The target is a lipoprotein from Myxococcus: MRIGGSCQGINQYGYCTGDTWVRCDSQEGVVALNCGPGQCRRIAADGSGACRCGSIDANGVCGSATGASVANPRVHFTCATSADVLIASNCATETNSSAGFCSTFVTAFGHQTSCFCNTCSVPNAAGQCRSLCSNPSDCRYFATGNFHTCGF

The starting binder is: GIEVKVKDKKGRPYKLEKKDSDDYTAFRIIIDDITVFVFYDKKTREALVIKLDNGKLRDVQLSKIEKSATFYIDENLSVTVEDV

Predicted starting complex, target first:
Amino acid sequence: MRIGGSCQGINQYGYCTGDTWVRCDSQEGVVALNCGPGQCRRIAADGSGACRCGSIDANGVCGSATGASVANPRVHFTCATSADVLIASNCATETNSSAGFCSTFVTAFGHQTSCFCNTCSVPNAAGQCRSLCSNPSDCRYFATGNFHTCGF
Amino acid sequence: GIEVKVKDKKGRPYKLEKKDSDDYTAFRIIIDDITVFVFYDKKTREALVIKLDNGKLRDVQLSKIEKSATFYIDENLSVTVEDV
């Protein structure tokens, strides 16, 4: 459920109200996600809380700001495994790119999820987006990695 | 077949996993907070190399593998994909 409005008084983790995780999405403002019965966990003395990870591991999943499965997910949810709570990161903010999106690629070793800047564009080590192609028409889909990058 | 050599100037310990199939050969290298995937397409003879740093995508490289190709991951780490 999207509530909208100001994130005043909501820290980077959010808080639990019953089984609902209320957090500040850096792009969408105040959002709420139902964790399921008993699955919203208070993680600090200041009242901070988040959903427990459930089946989500450190590789994470993509979703909308409210955790829904959507065609163009913007949020990367990962598990802080030692604390057993979700961390949510909006990919537009993480990549500093308004087109930033979350994508899952399937590997022989399991799924991997990450923020992308745009098709054929990824952050470098400094967190700045770079195009993988000098010529955008060379951007191709590679099914082996479920991935877009520059062809030869 | 395709094999991978890992070279690290720091001599750090690493884990190397390989999975082979009819259509591709895949490798995962884990060294400190870096994960490198290598996907070799047996039909096109291309290696797709993906770098994650602390679980975050940081680089993607692609090269045709005639005999070998070396992929530079950072200033200390490289991965050589060879057809041996």

The site consists largely of target strands and loops. At the outset, the binder's sheet lies against the target's T107, A108 and F109, while its sixth strand runs past E94, S114, V122, R130 and F152. None of these binders has been made or tested, so structures and binding effects alike are predictions. Each design is compared with the parent, the best binder so far, and swaps always refer to binder residues.

Q: The binder's F27 only grazes the target's F109, and its K56 forms a salt bridge with E94. Will F27I+K56R let it engage the target more strongly?

A: No, about as strongly, by prediction, so the starting binder remains the parent. I27 still grazes F109. R56 gives up the salt bridge for light contact with the target's H76, T78, I87, S89 and S114. One position stays hydrophobic and the other positive, which may be why so little changes.

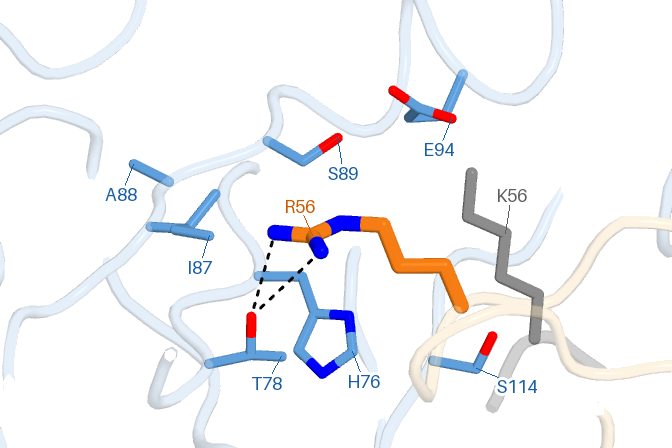
K56R near the target's H76, I87, S89 and E94, with the old side chain gray, the new one orange and target residues blue. Only one of the repeated predictions is pictured each time, with dashes for its possible hydrogen bonds; the text counts only contacts that most of the models share.

Q: On the binder's sheet, Y24 rests against the target's A108 and T144, and F39 against T107 and T144. Is Y24F+F39H harmful or helpful?

A: Very helpful, the prediction says, and this design becomes the parent. F24 keeps A108 and H39 keeps T144. Elsewhere, the binder's R58 now lies against N124 and hydrogen-bonds to its backbone. A smaller, more polar ring at 39 may suit the threonine-bearing surface, but this design cannot divide the credit between the swaps.

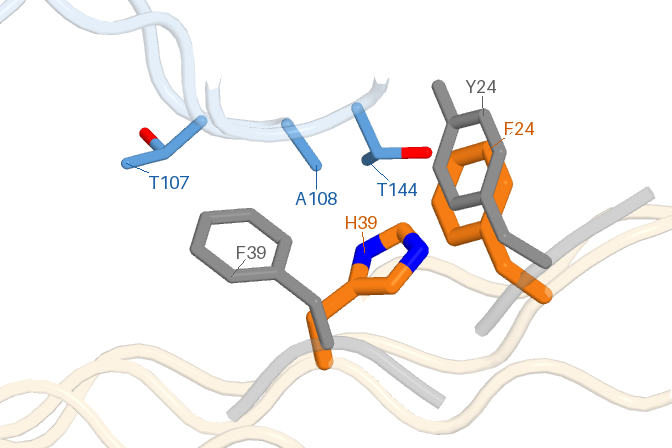
Y24F+F39H beside the target's T107, A108 and T144.

Q: The binder's E17, on the second strand, leans on the target's F109. Does E17D confer improved recognition of the target?

A: Yes, predicted recognition improves, and D17 is carried forward. The shorter acid still leans on F109. The binder's R58 loses its hydrogen bond to N124, and its V60 loses touch with T149, so the contacts do not explain the gain.

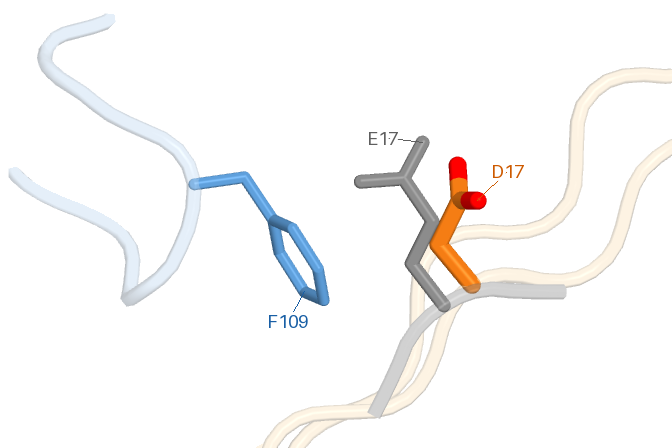
E17D next to the target's F109.

Q: S63, on the binder's sixth strand, just brushes the target's F152. Were the binder to carry S63A, how would it fare relative to the parent?

A: Likely on par with the parent, which is kept. Alanine brushes F152 too, suggesting that the serine hydroxyl contributes little.

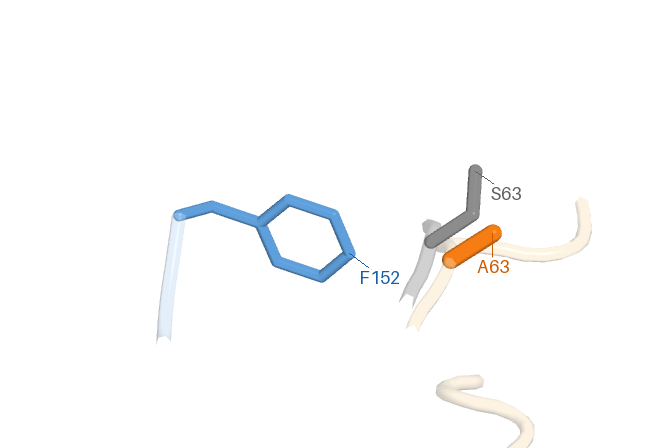
S63A beside the target's F152.

Q: The binder's D17 contacts the target's F109, while its E46 forms a salt bridge with R140 and lies against F152. Will D17E+E46D let it engage the target more strongly?

A: No, predicted binding is about as strong, and neither swap is kept. E17 still meets F109, D46 has no lasting contact, and the binder's L62 picks up G151. The salt bridge seems dispensable. Restoring E17 carries no clear cost in this pairing, so the advantage of aspartate may depend on context.

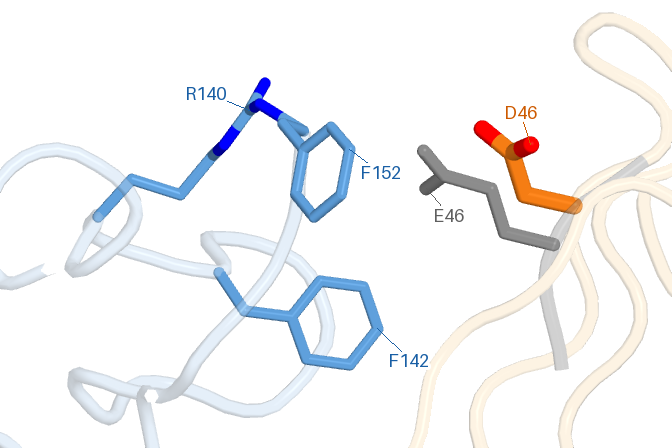
E46D with the target's R140, F142 and F152.

Q: The binder's K18 skims the target's F109, and its R28 sits against that same ring. Is K18M+R28E harmful or helpful?

A: Very harmful, by prediction, and the parent stands. The variant cannot be placed reliably on the target, so its contacts are unknown. Arginine can stack on an aromatic ring in a way glutamate cannot, making R28E a plausible cause. However, both swaps remove positive charge, and neither is tried alone.

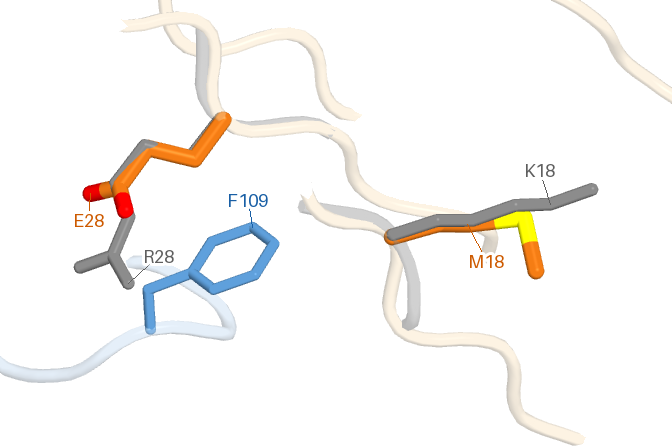
K18M+R28E near the target's F109, with the variant laid onto the parent's pose.

Q: L62, on the binder's sixth strand, rests on the target's F152. Does L62M confer improved recognition of the target?

A: No; predicted recognition is essentially unaffected, and leucine stays. Methionine rests on F152 as well, probably because it offers similar hydrophobic bulk and reach.

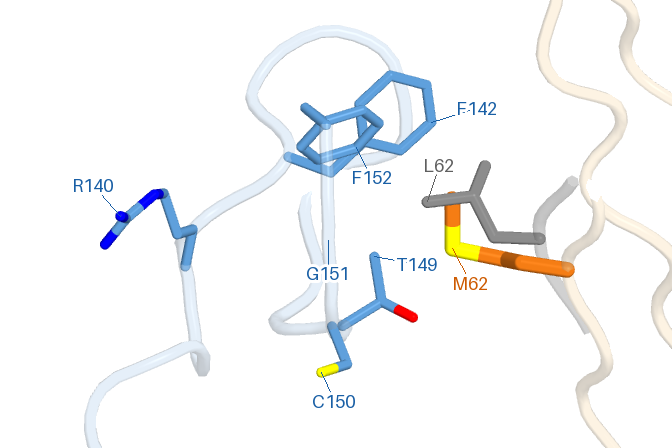
L62M near the target's R140, F142, G151 and F152.

Q: The binder's F37, on the fourth strand, covers the target's T107, F109 and Q112, and its L62 meets F152. With F37S+L62V, how would it fare relative to the parent?

A: Likely worse than the parent, so both swaps are dropped. Neither smaller side chain keeps a regular contact, and the binder shifts. Its L57 loses F116 and a backbone hydrogen bond to S114, and its E46 leaves F152. Its D33, H39 and L48 reach S82, F152 and C133, respectively. Lost hydrophobic bulk is a reasonable explanation, though either swap could be responsible.

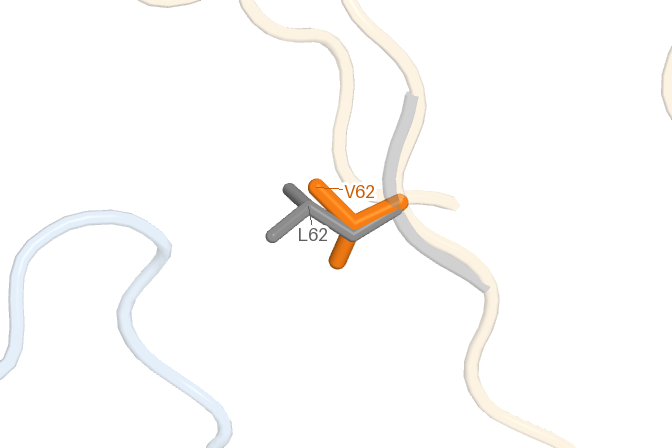
L62V, with the parent laid onto the new pose and no target residue near enough to draw.

Q: Neither K15 nor Q61 of the binder has a consistent target contact. Will K15E+Q61E let it engage the target more strongly?

A: No, about as strongly in the model, and the parent is unchanged. E15 makes no regular contact, and E61 only grazes the target's R130. The opposite charges may be too loosely paired to matter.

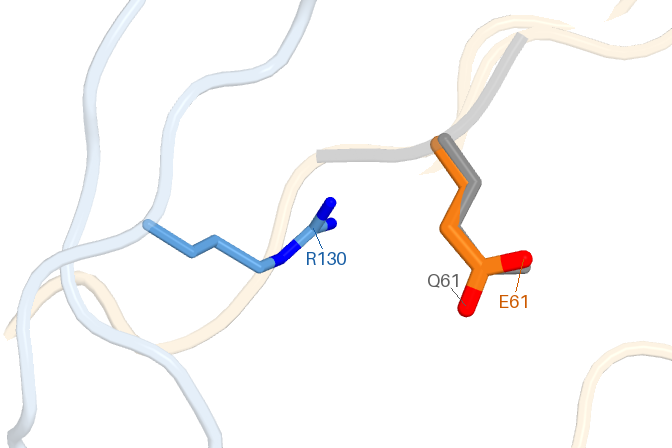
Q61E near the target's R130.

Q: The binder's S63 sits at the fringe of the target's F152. Is S63L harmful or helpful?

A: Neither, according to the prediction, so serine stays. Leucine finds no stable contact despite its greater size. Together with the alanine result, this suggests that position 63 has little part in the interface.

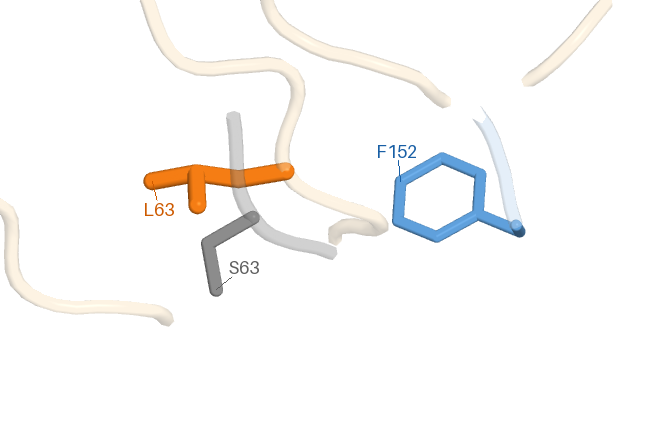
S63L near the target's F152.

Q: The binder's L57, on the sixth strand, hydrogen-bonds through its backbone to the target's S114 and nestles against F116 and V122. Does L57I confer improved recognition of the target?

A: Yes, modelled recognition improves, and I57 joins the parent. It keeps V122 and now presses on F105 and S114, giving up F116 and the hydrogen bond. Isoleucine branches closer to the backbone, which favors a strand conformation and may fit this largely hydrophobic patch better.

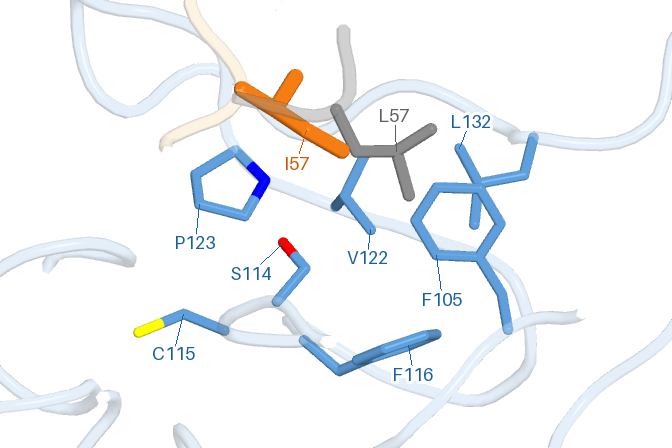
L57I among the target's F105, S114, F116 and V122.

Q: D33, in a binder loop, hydrogen-bonds to the target's T81 and S82, including the S82 backbone. The binder's L48, on the fifth strand, lies on L132. How would D33N+L48V fare relative to the parent?

A: Likely on par, and neither swap is retained. N33 loses the loop contacts, V48 meets S134 instead of L132, and the binder's G55 gains a backbone hydrogen bond to Q112. Either the changes offset one another or the lost contacts matter little.

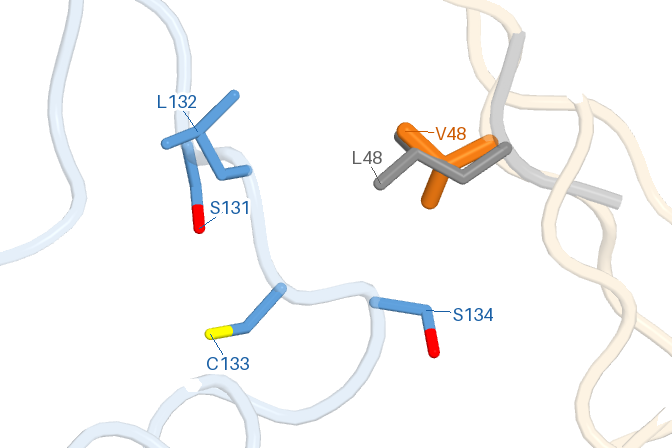
L48V beside the target's S131, L132, C133 and S134.

Q: Starting again from the binder's D33 and its hydrogen bonds to the target's T81 and S82, will D33M let it engage the target more strongly?

A: No, it is predicted to bind far less strongly, and aspartate stays. Methionine settles against the target's A80 and I87, and the pose moves. The binder's D32 takes over hydrogen bonding to T81 and S82, while its I57 loses F105 and S114. The hydrophobic side chain may draw the binder toward a new patch at the expense of a more valuable one.

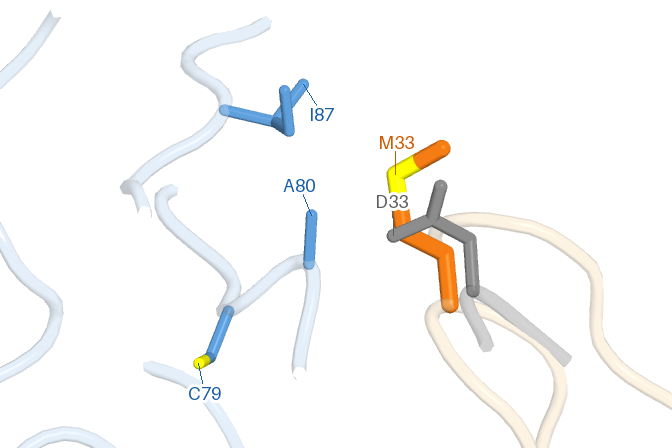
D33M by the target's C79, A80 and I87, with the parent laid onto the new pose.

Q: In the current parent, D33 bonds to the target's T81 and S82, and K56 hydrogen-bonds to S89. Is D33S+K56R harmful or helpful?

A: Neither, as modelled, so the parent is kept. S33 has no persistent contact, and R56 rests on the target's I87. A small polar residue at 33 and a positive one at 56 seem sufficient, even without the original hydrogen bonds.

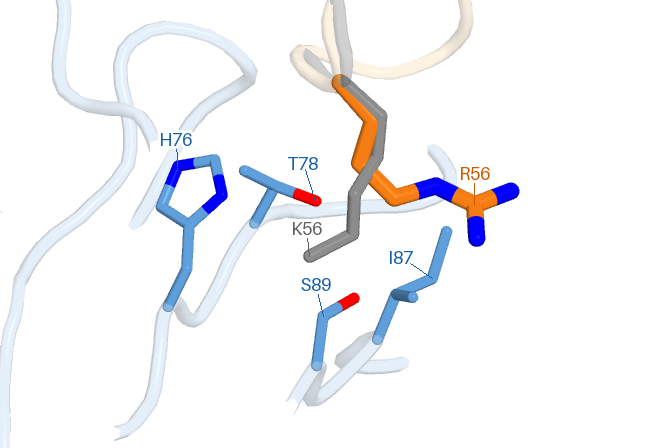
K56R with the target's H76, T78, I87 and S89.

Q: The binder's K19 lies along the target's A108 and F109 and hydrogen-bonds to the A108 backbone, while its L48 touches L132. Does K19L+L48F confer improved recognition of the target?

A: No; computed recognition is about the same, and both swaps are set aside. L19 keeps the packing without the hydrogen bond, and F48 reaches F147. The binder's R58 adds contact with N124 and hydrogen bonds with P123 and R130. Leucine may stand in for lysine's hydrocarbon stem, although gains elsewhere could mask a loss.

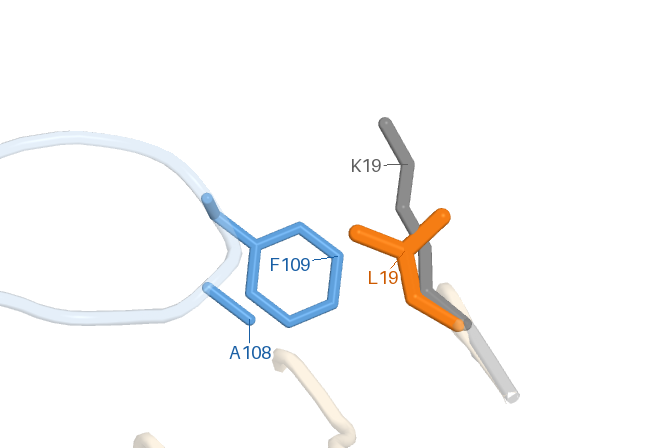
K19L against the target's A108 and F109, with the parent laid onto the new pose.

Q: F27, on the binder's third strand, makes only glancing contact with the target's F109. Were the binder to carry F27K, how would it fare relative to the parent?

A: Likely far worse, so phenylalanine remains. Lysine grazes F109 too. The binder's I57 loses F105, and its D59 gains a hydrogen bond to the A125 backbone. Strand side chains alternate sides, and residues 26 and 28 face the target, so 27 probably points into the binder's core. That would explain why isoleucine is tolerated while a charge is not.

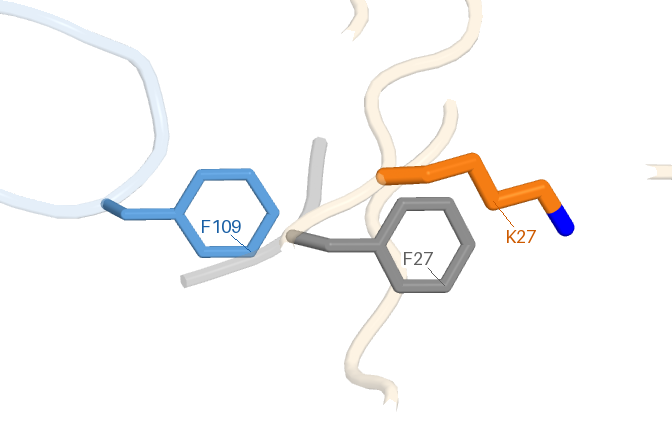
F27K near the target's F109.

Q: The binder's K56 donates a hydrogen bond to the target's S89. Will K56E let it engage the target more strongly?

A: No, far less strongly by prediction, and lysine stays. E56 hydrogen-bonds to the target's H76 and S89, and the binder's D59 gains packing and a hydrogen bond with A125. But E56 also sits close to the target's negative E94. Repulsion probably outweighs the new bonds, consistent with the tolerance for arginine here.

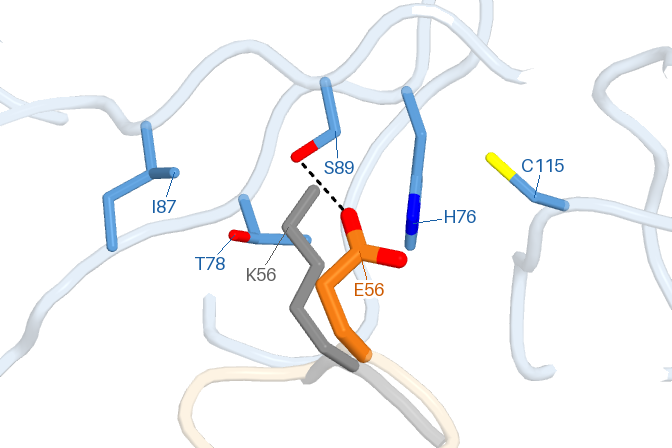
K56E among the target's H76, T78, I87 and S89.

Q: In this parent, the binder's H39 lies against the target's F152. Is H39F harmful or helpful?

A: Very harmful, as predicted, and histidine is kept. Phenylalanine loses F152 and merely skims F109. This single reversal suggests that histidine supplies at least part of the gain from Y24F+F39H, perhaps because its smaller, polar ring lets the sheet seat better.

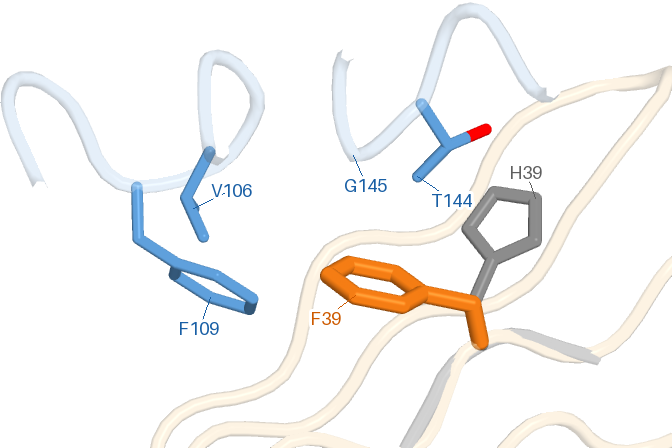
H39F near the target's V106, F109, T144 and G145, with the parent laid onto the new pose.

Q: The binder's D33 hydrogen-bonds to the target's loop residues T81 and S82. Does D33N, by itself, confer improved recognition of the target?

A: No; predicted recognition is much the same, and the parent stands. Asparagine makes no lasting contact, so those bonds appear dispensable. The penalty for methionine therefore probably comes from what it adds and the shift that follows.

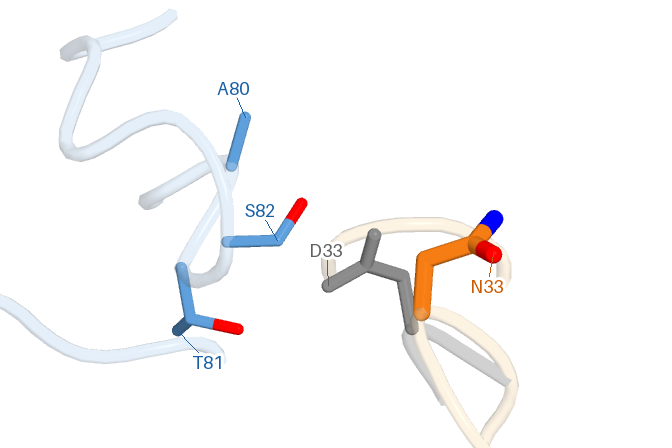
D33N beside the target's A80, T81 and S82.

The best design overall carries E17D+Y24F+F39H+L57I. It is predicted to bind far better than the starting binder, with a confidently modelled interface. Its sequence is: GIEVKVKDKKGRPYKLDKKDSDDFTAFRIIIDDITVFVHYDKKTREALVIKLDNGKIRDVQLSKIEKSATFYIDENLSVTVEDV

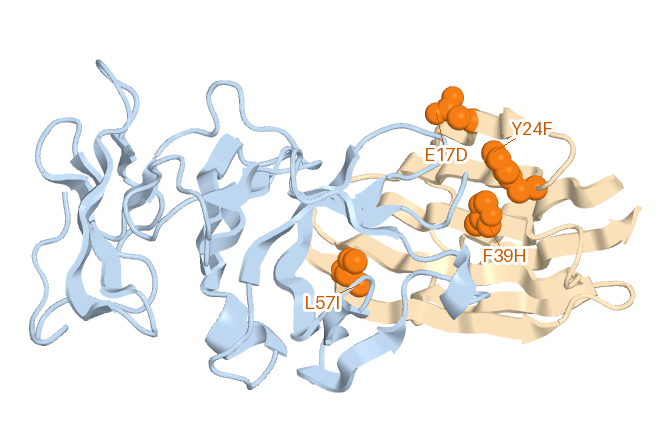
The whole final complex, with the target pale blue, the binder pale orange and side chains that differ from the start as orange spheres.

Q: What does this target want from a binder?

A: The predictions favor a sheet that surrounds the target's A108 and F109 with the binder's D17, K19, F24, A26, R28 and F37. Aspartate is preferred at 17, for unclear reasons. The support for F24, R28 and F37 comes only from paired swaps. Evidence is firmer for histidine over phenylalanine at 39, which lies against the target's F152.

Along the sixth strand, the predictions favor isoleucine at 57 against the target's F105, S114 and V122, lysine or arginine at 56 near E94, and leucine or methionine at 62. Position 27 does best with a hydrophobic side chain, and 33 with a small polar one. Positions 15, 46, 48, 61 and 63 tolerate the swaps tried.

They disfavor an acid at 56, lysine at 27, methionine at 33, the K18M+R28E pair, and shrinking 37 and 62 together. Shape and charge appear to matter more here than any individual hydrogen bond.